# Reading an antibody interface on a carrier-protein domain, one design at a time

The target is a phosphopantetheine attachment site domain from Selenomonadaceae, a small helical fold of the type that usually carries a phosphopantetheine arm. The chain shown may be one domain of a longer protein.

Target sequence: MDSYKEKVKELIHDIEEYEDFEDDTDLLQKGIMKSLCFMYVVTELEHEYGFTFPEDELDIKNFDTVEHIAKLVKSLVDSK

The binder is an antibody Fv, a heavy-chain and a light-chain variable domain. Its site on the target comprised one helical stretch from Ser3 to Ile15, another from Met39 to Tyr49, the loop at Gly50 and Phe51, and the C-terminal end from Val77 to Lys80. The surface was mixed: acidic Glu10, Asp14, Glu44, Glu46 and Glu48 sat among greasy Leu11 and Met39, with basic Lys7 and Lys80 nearby.

Starting design: VH: EVQLQQSGPELVKPGASVKMSCKASGYTFTSYVMHWVKQKPGQGLEWIGYINPYNGDTKYNEKFKGKATLTSDKSSSTAYMELSSLTSEDSAVYYCARLGIKNYWGQGTLVTVSA VL: DIVMTQSPATLSVTPGDRVSLSCRASQSIDLLLHWYRQKSHESPRLLIKYASRLESGIPSRFSGSGSGSDFTLSINSVEPEDVGVYYCQNYLITNITFGSGTKLEIK

A model of the two together, with the target as the first chain:
Amino acid sequence: MDSYKEKVKELIHDIEEYEDFEDDTDLLQKGIMKSLCFMYVVTELEHEYGFTFPEDELDIKNFDTVEHIAKLVKSLVDSK
Amino acid sequence: EVQLQQSGPELVKPGASVKMSCKASGYTFTSYVMHWVKQKPGQGLEWIGYINPYNGDTKYNEKFKGKATLTSDKSSSTAYMELSSLTSEDSAVYYCARLGIKNYWGQGTLVTVSA
Amino acid sequence: DIVMTQSPATLSVTPGDRVSLSCRASQSIDLLLHWYRQKSHESPRLLIKYASRLESGIPSRFSGSGSGSDFTLSINSVEPEDVGVYYCQNYLITNITFGSGTKLEIK
């Protein structure tokens, strides 16, 4: 779980390099998780872990916190 | 330092199979997928597929289904590719690579199929 | 499959020239386009991610542009070490494909 959180934070900082946030910070309300950041995070997670997000998981509301994103990634990697 | 060390060159006969390796070091092997890419002499790059070493999931380019088989061994941090029913069209350099955020390539394995 | 078409196949230049390499995708891939350079007897090296984002350690004379289906890699002043083959890559995880390549050589 911590490795997934660290990856998610790294990806967000690739786009929003000066933003500070915690694992439970609401990235949508703070304006950090916008269209470009969302596209980048989705794409790089798919490449890093070798999955595709199901269409019903590709909702920006699911990308509201580092913790929620990491849990979603872990569940997708764990499912076989 | 991330390294992808591939096995040495192979000289094989038509119809045979060959299995090559890609040993990873400098990162957590199970945390990232491993891609494989073909390059025929003097030609471009062709994506073969990837394997996720964490769970064993694979994805293949349709052109390579039935030709290539991707496996991995967590305990040795090594990814493998086996090519079956070899023909002269399979003579190429084969790369393993991490193609995500950070991009790392092995040095390539030359496979020569000769009667 | 999404076909990546590169032009020209070969580009012969003099050091200091400004050059542009074209890559076209058979379908829109948005910004999911990477550029690599492969020098003789070496593995490919990533130059540009997401059409225009320069990879760390790549000289600023390299730049990329485009979106959708038409992409360009530019070198504003070619240096001798830029010799090699340049590949564009469709970065969609469901359909990774490479272009046919553009060979850059010095006259």

Residues are numbered sequentially along each chain. The heavy chain covered target Glu48 to Gly50 and the C-terminal end, while its third loop reached Leu11 and Glu44. The light chain covered Met39 to His47. Both the structures and the binding effects described here were computed from structure, not measured, so whether any design really binds is unknown. Each design was compared with the incumbent, the best design so far.

## 1. Heavy-chain Tyr54 and Lys102, light-chain Ile93

This design put arginine in place of heavy-chain Tyr54, asparagine in place of heavy-chain Lys102 and valine in place of light-chain Ile93. Tyr54 had lain against target Val77 and hydrogen-bonded to Asp78, Lys102 had only grazed Glu10, and Ile93 had rested on Glu46 and His47. The design ranked far lower, and the incumbent stayed. No reliable placement was predicted, so new contacts cannot be read. One possible reason is that arginine lacks the aromatic ring that tyrosine laid against Val77.

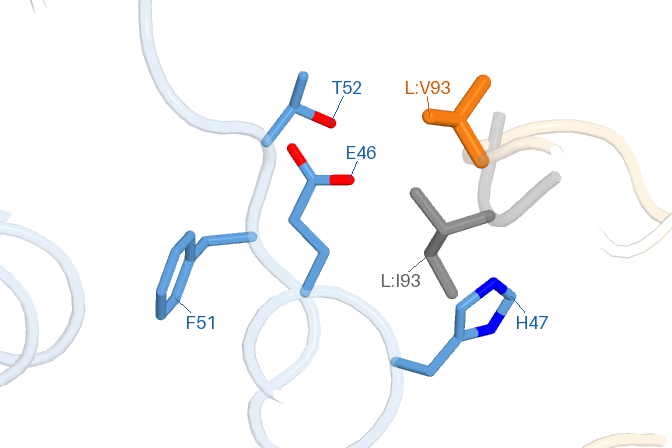
Valine (orange) in place of light-chain Ile93 (gray), with target Glu46, His47, Phe51 and Thr52 in blue. In every panel, a dashed line is a polar contact in that particular model; only those that persist from model to model count as bonds in the text.

## 2. Heavy-chain Ile101

The single mutation was asparagine in place of heavy-chain Ile101. The isoleucine had sat against target Leu11, Glu44 and Glu48, and its backbone had hydrogen-bonded to Glu44. The design ranked about level, so the incumbent was kept. Asn101 held the backbone bond and gained hydrogen bonds to Lys7, Glu10 and Asp14, while losing the contact with Glu48. Perhaps the polar gains only offset the lost greasy surface; the contacts alone do not settle it.

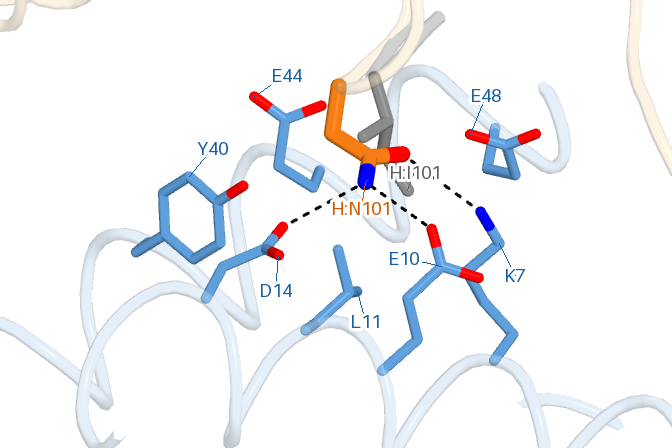
Asparagine in place of heavy-chain Ile101, among target Lys7, Glu10, Leu11, Asp14, Tyr40, Glu44 and Glu48.

## 3. Light-chain Leu31, Tyr91 and Ile93

Here arginine stood in place of light-chain Leu31, histidine in place of Tyr91 and valine in place of Ile93. Leu31 had touched target Met39. Tyr91 had nestled against Thr43, Glu44 and His47, with a hydrogen bond to Glu44 and a backbone one to His47. Ile93 had covered Glu46 and His47. This combination was computed to be highly unfavorable, and the incumbent stood. The new side chains could not be placed with confidence. A charged arginine is probably a poor partner for greasy Met39, but the three effects cannot be separated.

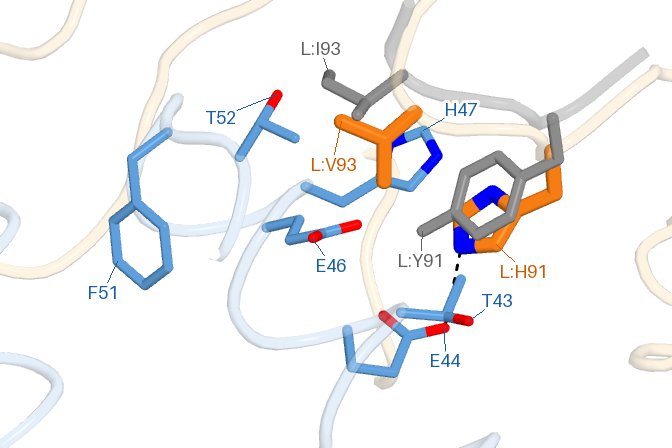
Histidine in place of light-chain Tyr91 and valine in place of Ile93, near target Thr43, Glu44, Glu46, His47, Phe51 and Thr52.

## 4. Heavy-chain Asn52 and Tyr54, light-chain Tyr50

The mutations were tryptophan in place of heavy-chain Asn52, phenylalanine in place of heavy-chain Tyr54 and lysine in place of light-chain Tyr50. Asn52 had hydrogen-bonded to the backbone of target Tyr49, and Tyr54 had contacted Val77 and Asp78. Light-chain Tyr50 had covered Met39, Tyr40, Thr43 and Glu44, with a hydrogen bond to Glu44. The design was predicted to diminish binding greatly and was dropped. Its binding pose was too uncertain to interpret. Phenylalanine lacks the hydroxyl group of Tyr54, so the bond to Asp78 was probably lost.

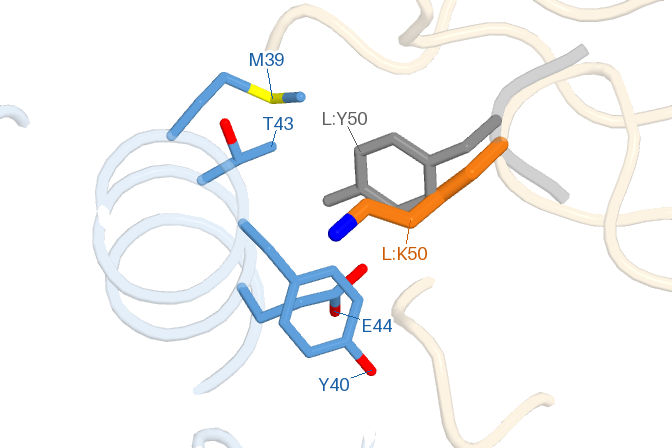
Lysine in place of light-chain Tyr50, laid onto the earlier design's pose, by target Met39, Tyr40, Thr43 and Glu44.

## 5. Heavy-chain Tyr32, Val33 and Ile101

Glycine replaced both heavy-chain Tyr32 and Val33, and proline took the place of Ile101. Tyr32 had leaned on target Glu48; Val33 had touched Tyr49 and shared a backbone hydrogen bond with Glu48; Ile101 had met Leu11, Glu44 and Glu48. Far lower was where this design ranked, leaving the incumbent in place. The model gave no trustworthy contacts. Two glycines offer no side chains to cover the target, which may explain part of the drop.

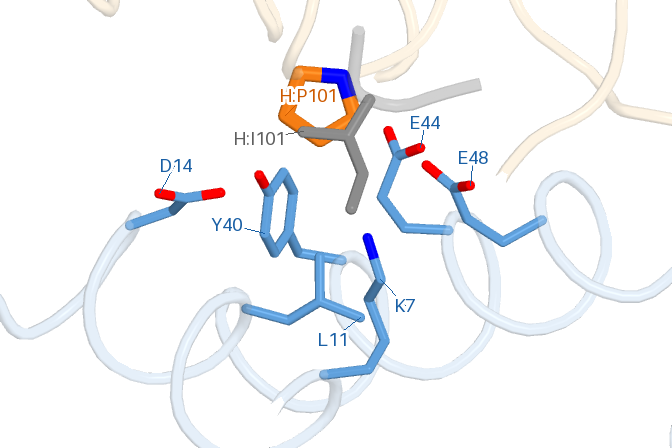
Proline in place of heavy-chain Ile101, near target Lys7, Leu11, Asp14, Tyr40, Glu44 and Glu48.

## 6. Heavy-chain Gly56, light-chain Tyr50 and Ile96

This design carried alanine in place of heavy-chain Gly56, leucine in place of light-chain Tyr50 and phenylalanine in place of light-chain Ile96. Gly56 had made slight contact with target Lys80, Tyr50 had covered Met39 to Glu44 and hydrogen-bonded to Glu44, and Ile96 had touched His47. The trio ranked lower, and the incumbent remained. Its contacts were not resolved reliably. Leucine has neither the ring nor the hydroxyl group of Tyr50, a plausible but unproven cause.

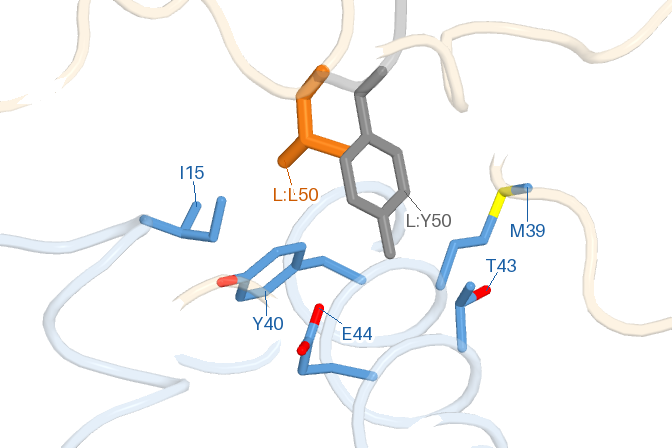
Leucine in place of light-chain Tyr50, near target Ile15, Met39, Tyr40, Thr43 and Glu44.

## 7. Heavy-chain Gly100, light-chain Leu54 and Ile93

Alanine went in place of heavy-chain Gly100, proline in place of light-chain Leu54 and glutamine in place of light-chain Ile93. Gly100 had brushed target Glu44 and His47, Leu54 had no lasting contact, and Ile93 had covered Glu46 and His47. The design was predicted to boost binding and became the incumbent. Ala100 now sat against His47 and Glu48, whereas Gln93 only skimmed His47. Elsewhere, heavy-chain Lys102 formed a salt bridge with Glu10, while light-chain Arg53 lost its bond to Asp14. The small methyl group of alanine may have helped, though the gain belongs to the trio.

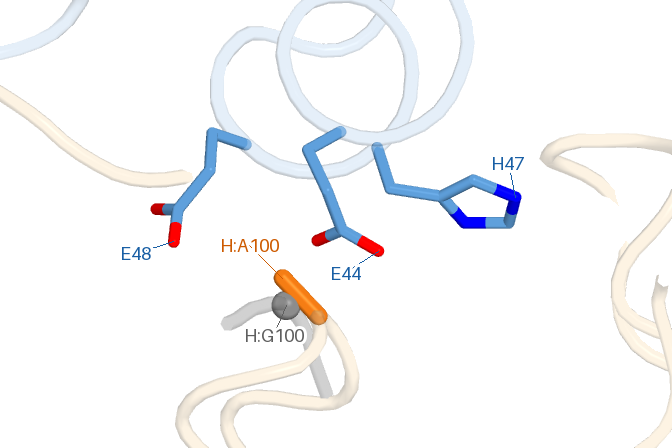
Alanine in place of heavy-chain Gly100, beside target Glu44, His47 and Glu48.

## 8. Heavy-chain Ser31, light-chain Tyr91 and Thr94

Phenylalanine stood in place of heavy-chain Ser31, leucine in place of light-chain Tyr91 and isoleucine in place of light-chain Thr94. Ser31 had lightly met target Glu48 and Tyr49, Tyr91 had held Thr43, Glu44 and His47, and Thr94 had rested on Glu46 and His47. The set was computed to be very unfavorable, so the incumbent held. No dependable pose emerged. Leucine cannot replace the hydrogen bond from Tyr91's side chain to Glu44, but two other changes came with it.

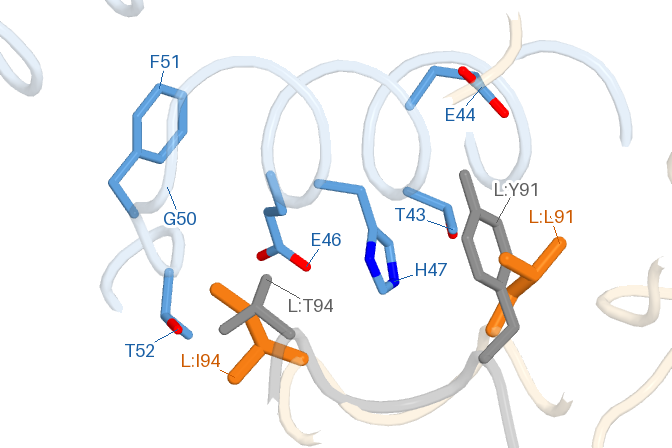
Leucine in place of light-chain Tyr91 and isoleucine in place of Thr94, near target Thr43, Glu44, Glu46, His47, Gly50, Phe51 and Thr52.

## 9. Light-chain Tyr91

Only one mutation was made: leucine in place of light-chain Tyr91, whose contacts with target Thr43, Glu44 and His47 were those described above. By itself it ranked far lower, and the incumbent was unchanged. The new contacts could not be modelled confidently. Since nothing else differed, the predicted loss belongs to this position, probably because leucine lacks tyrosine's ring and hydroxyl group.

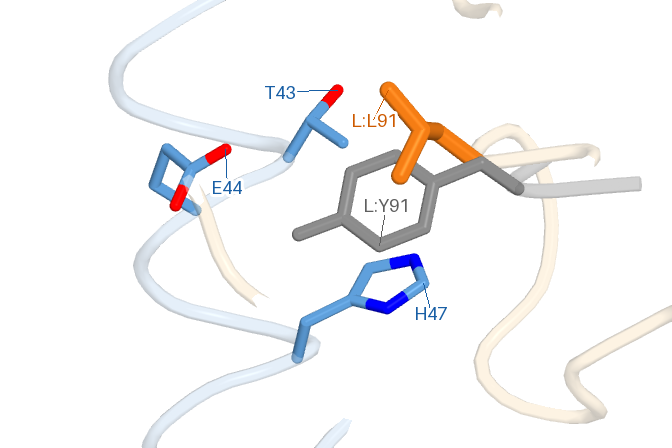
Leucine in place of light-chain Tyr91, with target Thr43, Glu44 and His47.

## 10. Heavy-chain Ala100

Valine was placed in place of heavy-chain Ala100, which had sat against target His47 and Glu48. The mutation was predicted to diminish binding, and the incumbent stayed. Val100 touched the same two residues, and light-chain Leu32 even gained contact with Met39 and Thr43, but heavy-chain Tyr32 lost its contact with Lys7. The larger side chain may have been too bulky here.

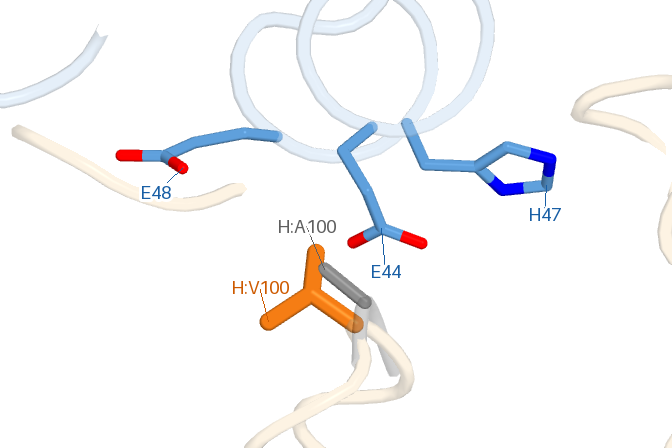
Valine in place of heavy-chain Ala100, beside target Glu44, His47 and Glu48.

## 11. Heavy-chain Phe29, light-chain Leu31 and Leu92

The mutations were serine in place of heavy-chain Phe29, phenylalanine in place of light-chain Leu31 and alanine in place of light-chain Leu92. None of the three old residues held a steady contact with the target in the incumbent. The design ranked higher and took over as the incumbent. Phe31 now lay against target Met39, while Ser29 and Ala92 still touched nothing steadily. A larger greasy side chain suits Met39, so Phe31 is a likely contributor, though not an isolated one.

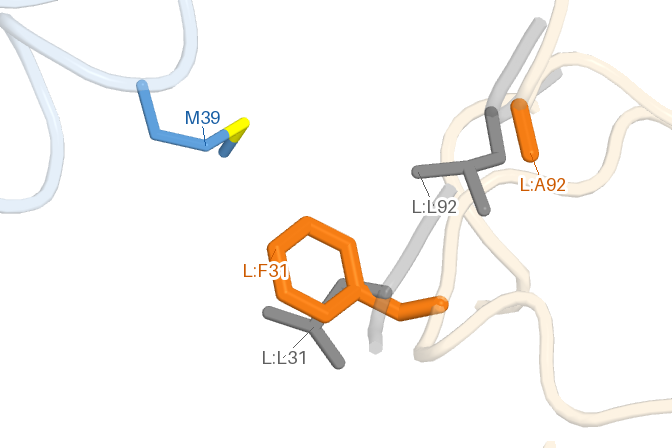
Phenylalanine in place of light-chain Leu31 and alanine in place of Leu92, with target Met39.

## 12. Heavy-chain Asn55 and Ala100, light-chain Gln93

Aspartate came in place of heavy-chain Asn55, glycine in place of heavy-chain Ala100 and isoleucine in place of light-chain Gln93. Asn55 had hydrogen-bonded to the backbone of target Val77, Ala100 had contacted His47 and Glu48, and Gln93 had grazed His47. The combination ranked far lower and was not carried forward. Its interface could not be predicted reliably. Glycine gives up alanine's methyl group, one possible source of the loss among three.

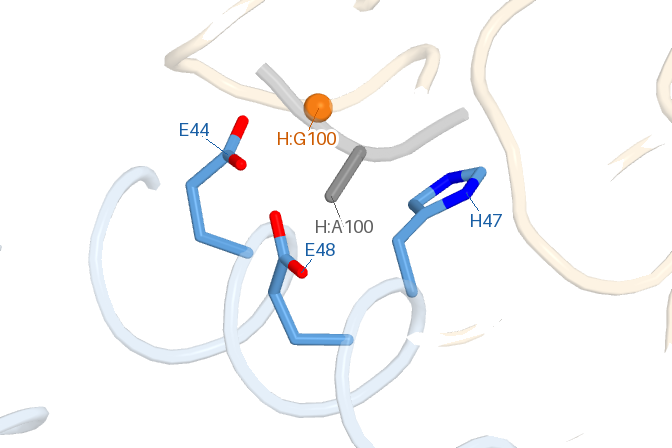
Glycine in place of heavy-chain Ala100, beside target Glu44, His47 and Glu48.

## 13. Heavy-chain Ile101, in the new background

Asparagine again went in place of heavy-chain Ile101, this time alone on the updated incumbent. There the isoleucine had touched only target Glu44, with a backbone hydrogen bond to it. The mutation was computed to be favorable, and the design became the incumbent. Asn101 hydrogen-bonded to Lys7, Glu10 and Asp14, touched Leu11 and Glu44, and kept the backbone bond. Heavy-chain Lys102 lost its salt bridge with Glu10. A polar side chain probably fits these charged neighbors, and here it had less greasy contact to give up than before.

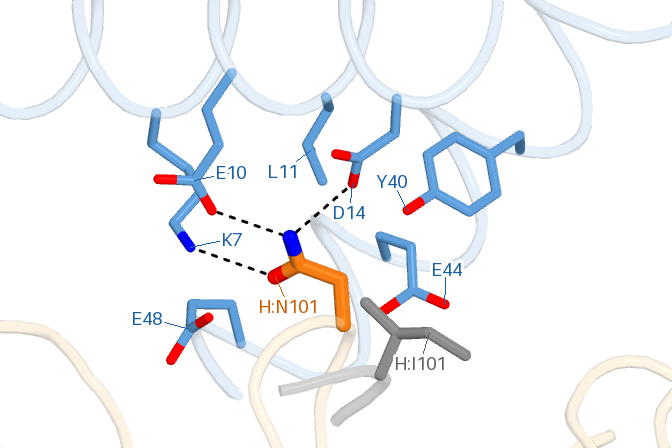
Asparagine in place of heavy-chain Ile101, among target Lys7, Glu10, Leu11, Asp14, Tyr40, Glu44 and Glu48.

## 14. Heavy-chain Arg98 and Asn101, light-chain Thr94

This design had asparagine in place of heavy-chain Arg98, methionine in place of heavy-chain Asn101 and aspartate in place of light-chain Thr94. Arg98 had formed a salt bridge with target Glu48 despite lying near Lys7, Asn101 had made its three side-chain hydrogen bonds, and Thr94 had covered Glu46 and His47. Binding was predicted to diminish sharply, and the incumbent stayed. Asn98 and Asp94 kept only faint contacts; Met101 touched Glu10, Leu11 and Glu44 without the side-chain hydrogen bonds. Loss of charge pairing and polar bonding is the likely theme, with no single culprit.

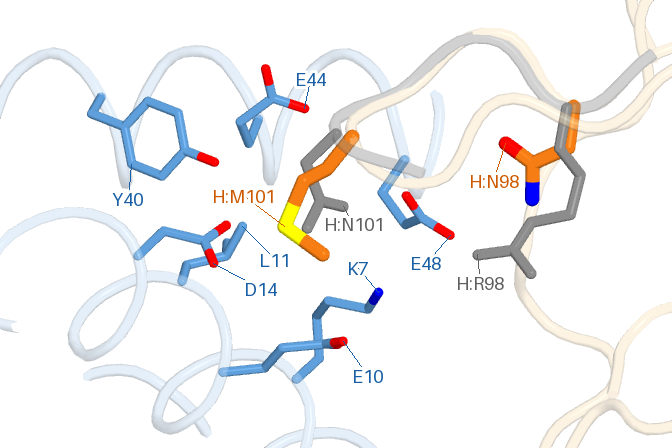
Methionine in place of heavy-chain Asn101 and asparagine in place of Arg98, near target Lys7, Glu10, Leu11, Asp14, Tyr40, Glu44 and Glu48.

## 15. Heavy-chain Asn101, light-chain Phe31 and Pro54

Arginine took the place of heavy-chain Asn101, and leucine the place of both light-chain Phe31 and Pro54. Asn101 had bonded to target Lys7, Glu10 and Asp14, Phe31 had covered Met39, and Pro54 had touched nothing steadily. The design ranked lower, so the incumbent was retained. Arg101 formed salt bridges with Glu10 and Asp14 but sat close to like-charged Lys7. Leu31 lost Met39, and heavy-chain Ser31 lost Tyr4 and Tyr49. Repulsion from Lys7 may have offset the new salt bridges.

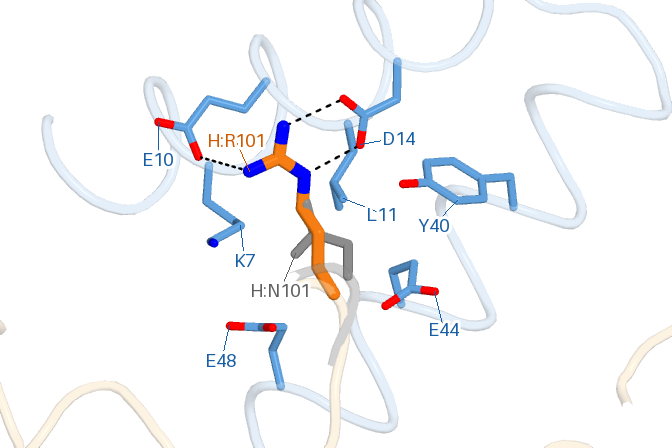
Arginine in place of heavy-chain Asn101, among target Lys7, Glu10, Leu11, Asp14, Tyr40, Glu44 and Glu48.

## 16. Heavy-chain Tyr54, Ala100 and Asn101

Three heavy-chain mutations came together: aspartate in place of Tyr54, serine in place of Ala100 and isoleucine in place of Asn101. Tyr54 had engaged target Val77 and Asp78, Ala100 had met His47 and Glu48, and Asn101 had bonded to Lys7, Glu10 and Asp14. The design was computed to be unfavorable, and the incumbent stood. Asp54 merely grazed Tyr4, Ser100 kept only Glu48, and Ile101 touched Tyr40 and Glu44. New salt bridges from Lys102 to Glu10 and Asp14 did not rescue the ranking. Aspartate near Asp78 probably brought like charges together.

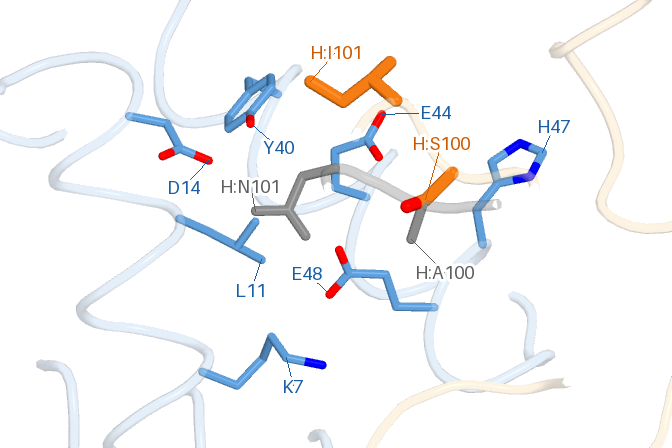
Isoleucine in place of heavy-chain Asn101 and serine in place of Ala100, near target Lys7, Leu11, Asp14, Tyr40, Glu44, His47 and Glu48.

## 17. Heavy-chain Asn55 and Ala100, light-chain Thr94

Aspartate stood in place of heavy-chain Asn55, glycine in place of heavy-chain Ala100 and isoleucine in place of light-chain Thr94. Asn55 had bonded to the backbone of target Val77 and touched Lys80, Ala100 had met His47 and Glu48, and Thr94 had covered Glu46 and His47. It ranked far lower, and the incumbent remained. No firm contacts could be assigned. Glycine's missing methyl group may again have mattered, but the shares of the three mutations are unknown.

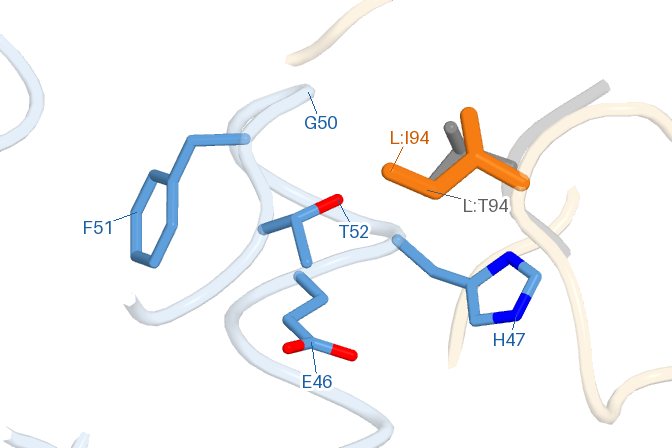
Isoleucine in place of light-chain Thr94, near target Glu46, His47, Gly50, Phe51 and Thr52.

## 18. Heavy-chain Asn101, light-chain Phe31 and Gln93

Isoleucine came in place of heavy-chain Asn101, leucine in place of light-chain Phe31 and isoleucine in place of light-chain Gln93. Asn101 had bonded to target Lys7, Glu10 and Asp14, Phe31 had covered Met39, and Gln93 had skimmed His47. The design was predicted to diminish binding greatly, and the incumbent was kept. Ile93 did gain Glu46 and His47, and Ile101 touched Leu11, Tyr40 and Glu44, but the side-chain hydrogen bonds and the Met39 contact were gone. Those losses probably outweighed the added greasy contact.

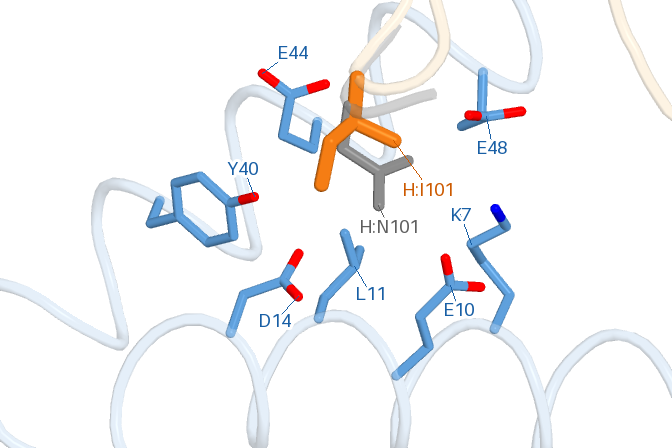
Isoleucine in place of heavy-chain Asn101, among target Lys7, Glu10, Leu11, Asp14, Tyr40, Glu44 and Glu48.

## The best design and what this target wants

The overall best was the design from section 13, which ranked far higher than the start. It carried serine at heavy-chain 29, alanine at 100 and asparagine at 101, plus light-chain phenylalanine at 31, proline at 54, alanine at 92 and glutamine at 93.

Best design: VH: EVQLQQSGPELVKPGASVKMSCKASGYTSTSYVMHWVKQKPGQGLEWIGYINPYNGDTKYNEKFKGKATLTSDKSSSTAYMELSSLTSEDSAVYYCARLANKNYWGQGTLVTVSA VL: DIVMTQSPATLSVTPGDRVSLSCRASQSIDFLLHWYRQKSHESPRLLIKYASRPESGIPSRFSGSGSGSDFTLSINSVEPEDVGVYYCQNYAQTNITFGSGTKLEIK

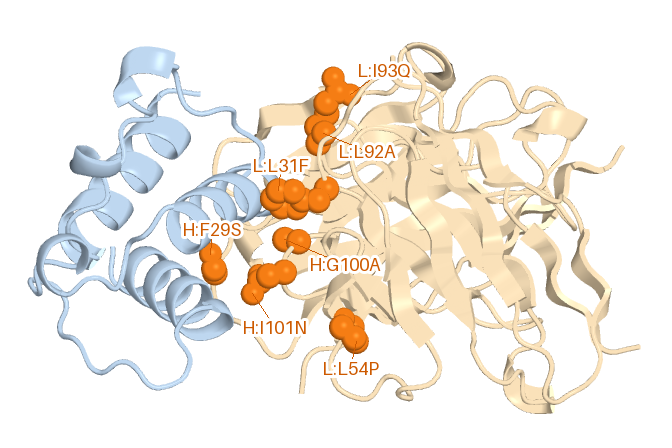
The whole final complex, with the target in pale blue, the binder in pale orange and the side chains that differ from the start as orange spheres.

The predictions favored a tyrosine at light-chain 91, facing target Thr43, Glu44 and His47; this is the firmest lesson, because leucine alone was predicted to cost a great deal. At heavy-chain 101 they favored a neutral polar side chain, asparagine, among Lys7, Glu10 and Asp14. Its benefit depended on background: level at first, favorable later. Isoleucine, methionine and arginine there all ranked lower than asparagine in the later background, though always alongside other mutations.

Heavy-chain 100 appeared to want something small but not absent. Valine alone ranked lower, while glycine and serine fell only in combinations. Light-chain 31 seemed to want a large greasy side chain against Met39, and light-chain 50 a tyrosine near Met39 and Glu44, although neither was tested alone.

On the heavy chain, Tyr54 by Val77 and Asp78, Asn55 by Val77 and Lys80, and Arg98 paired with Glu48 look worth keeping; every design that changed them ranked lower, but never through a single mutation. The same caution covers light-chain Thr94. At light-chain 93, glutamine appeared in a favorable trio, and added greasy contact from isoleucine did not rescue a later design. The predictions advise against trading polar partners for grease beside the acidic residues, and against judging a mutation by its number of contacts alone.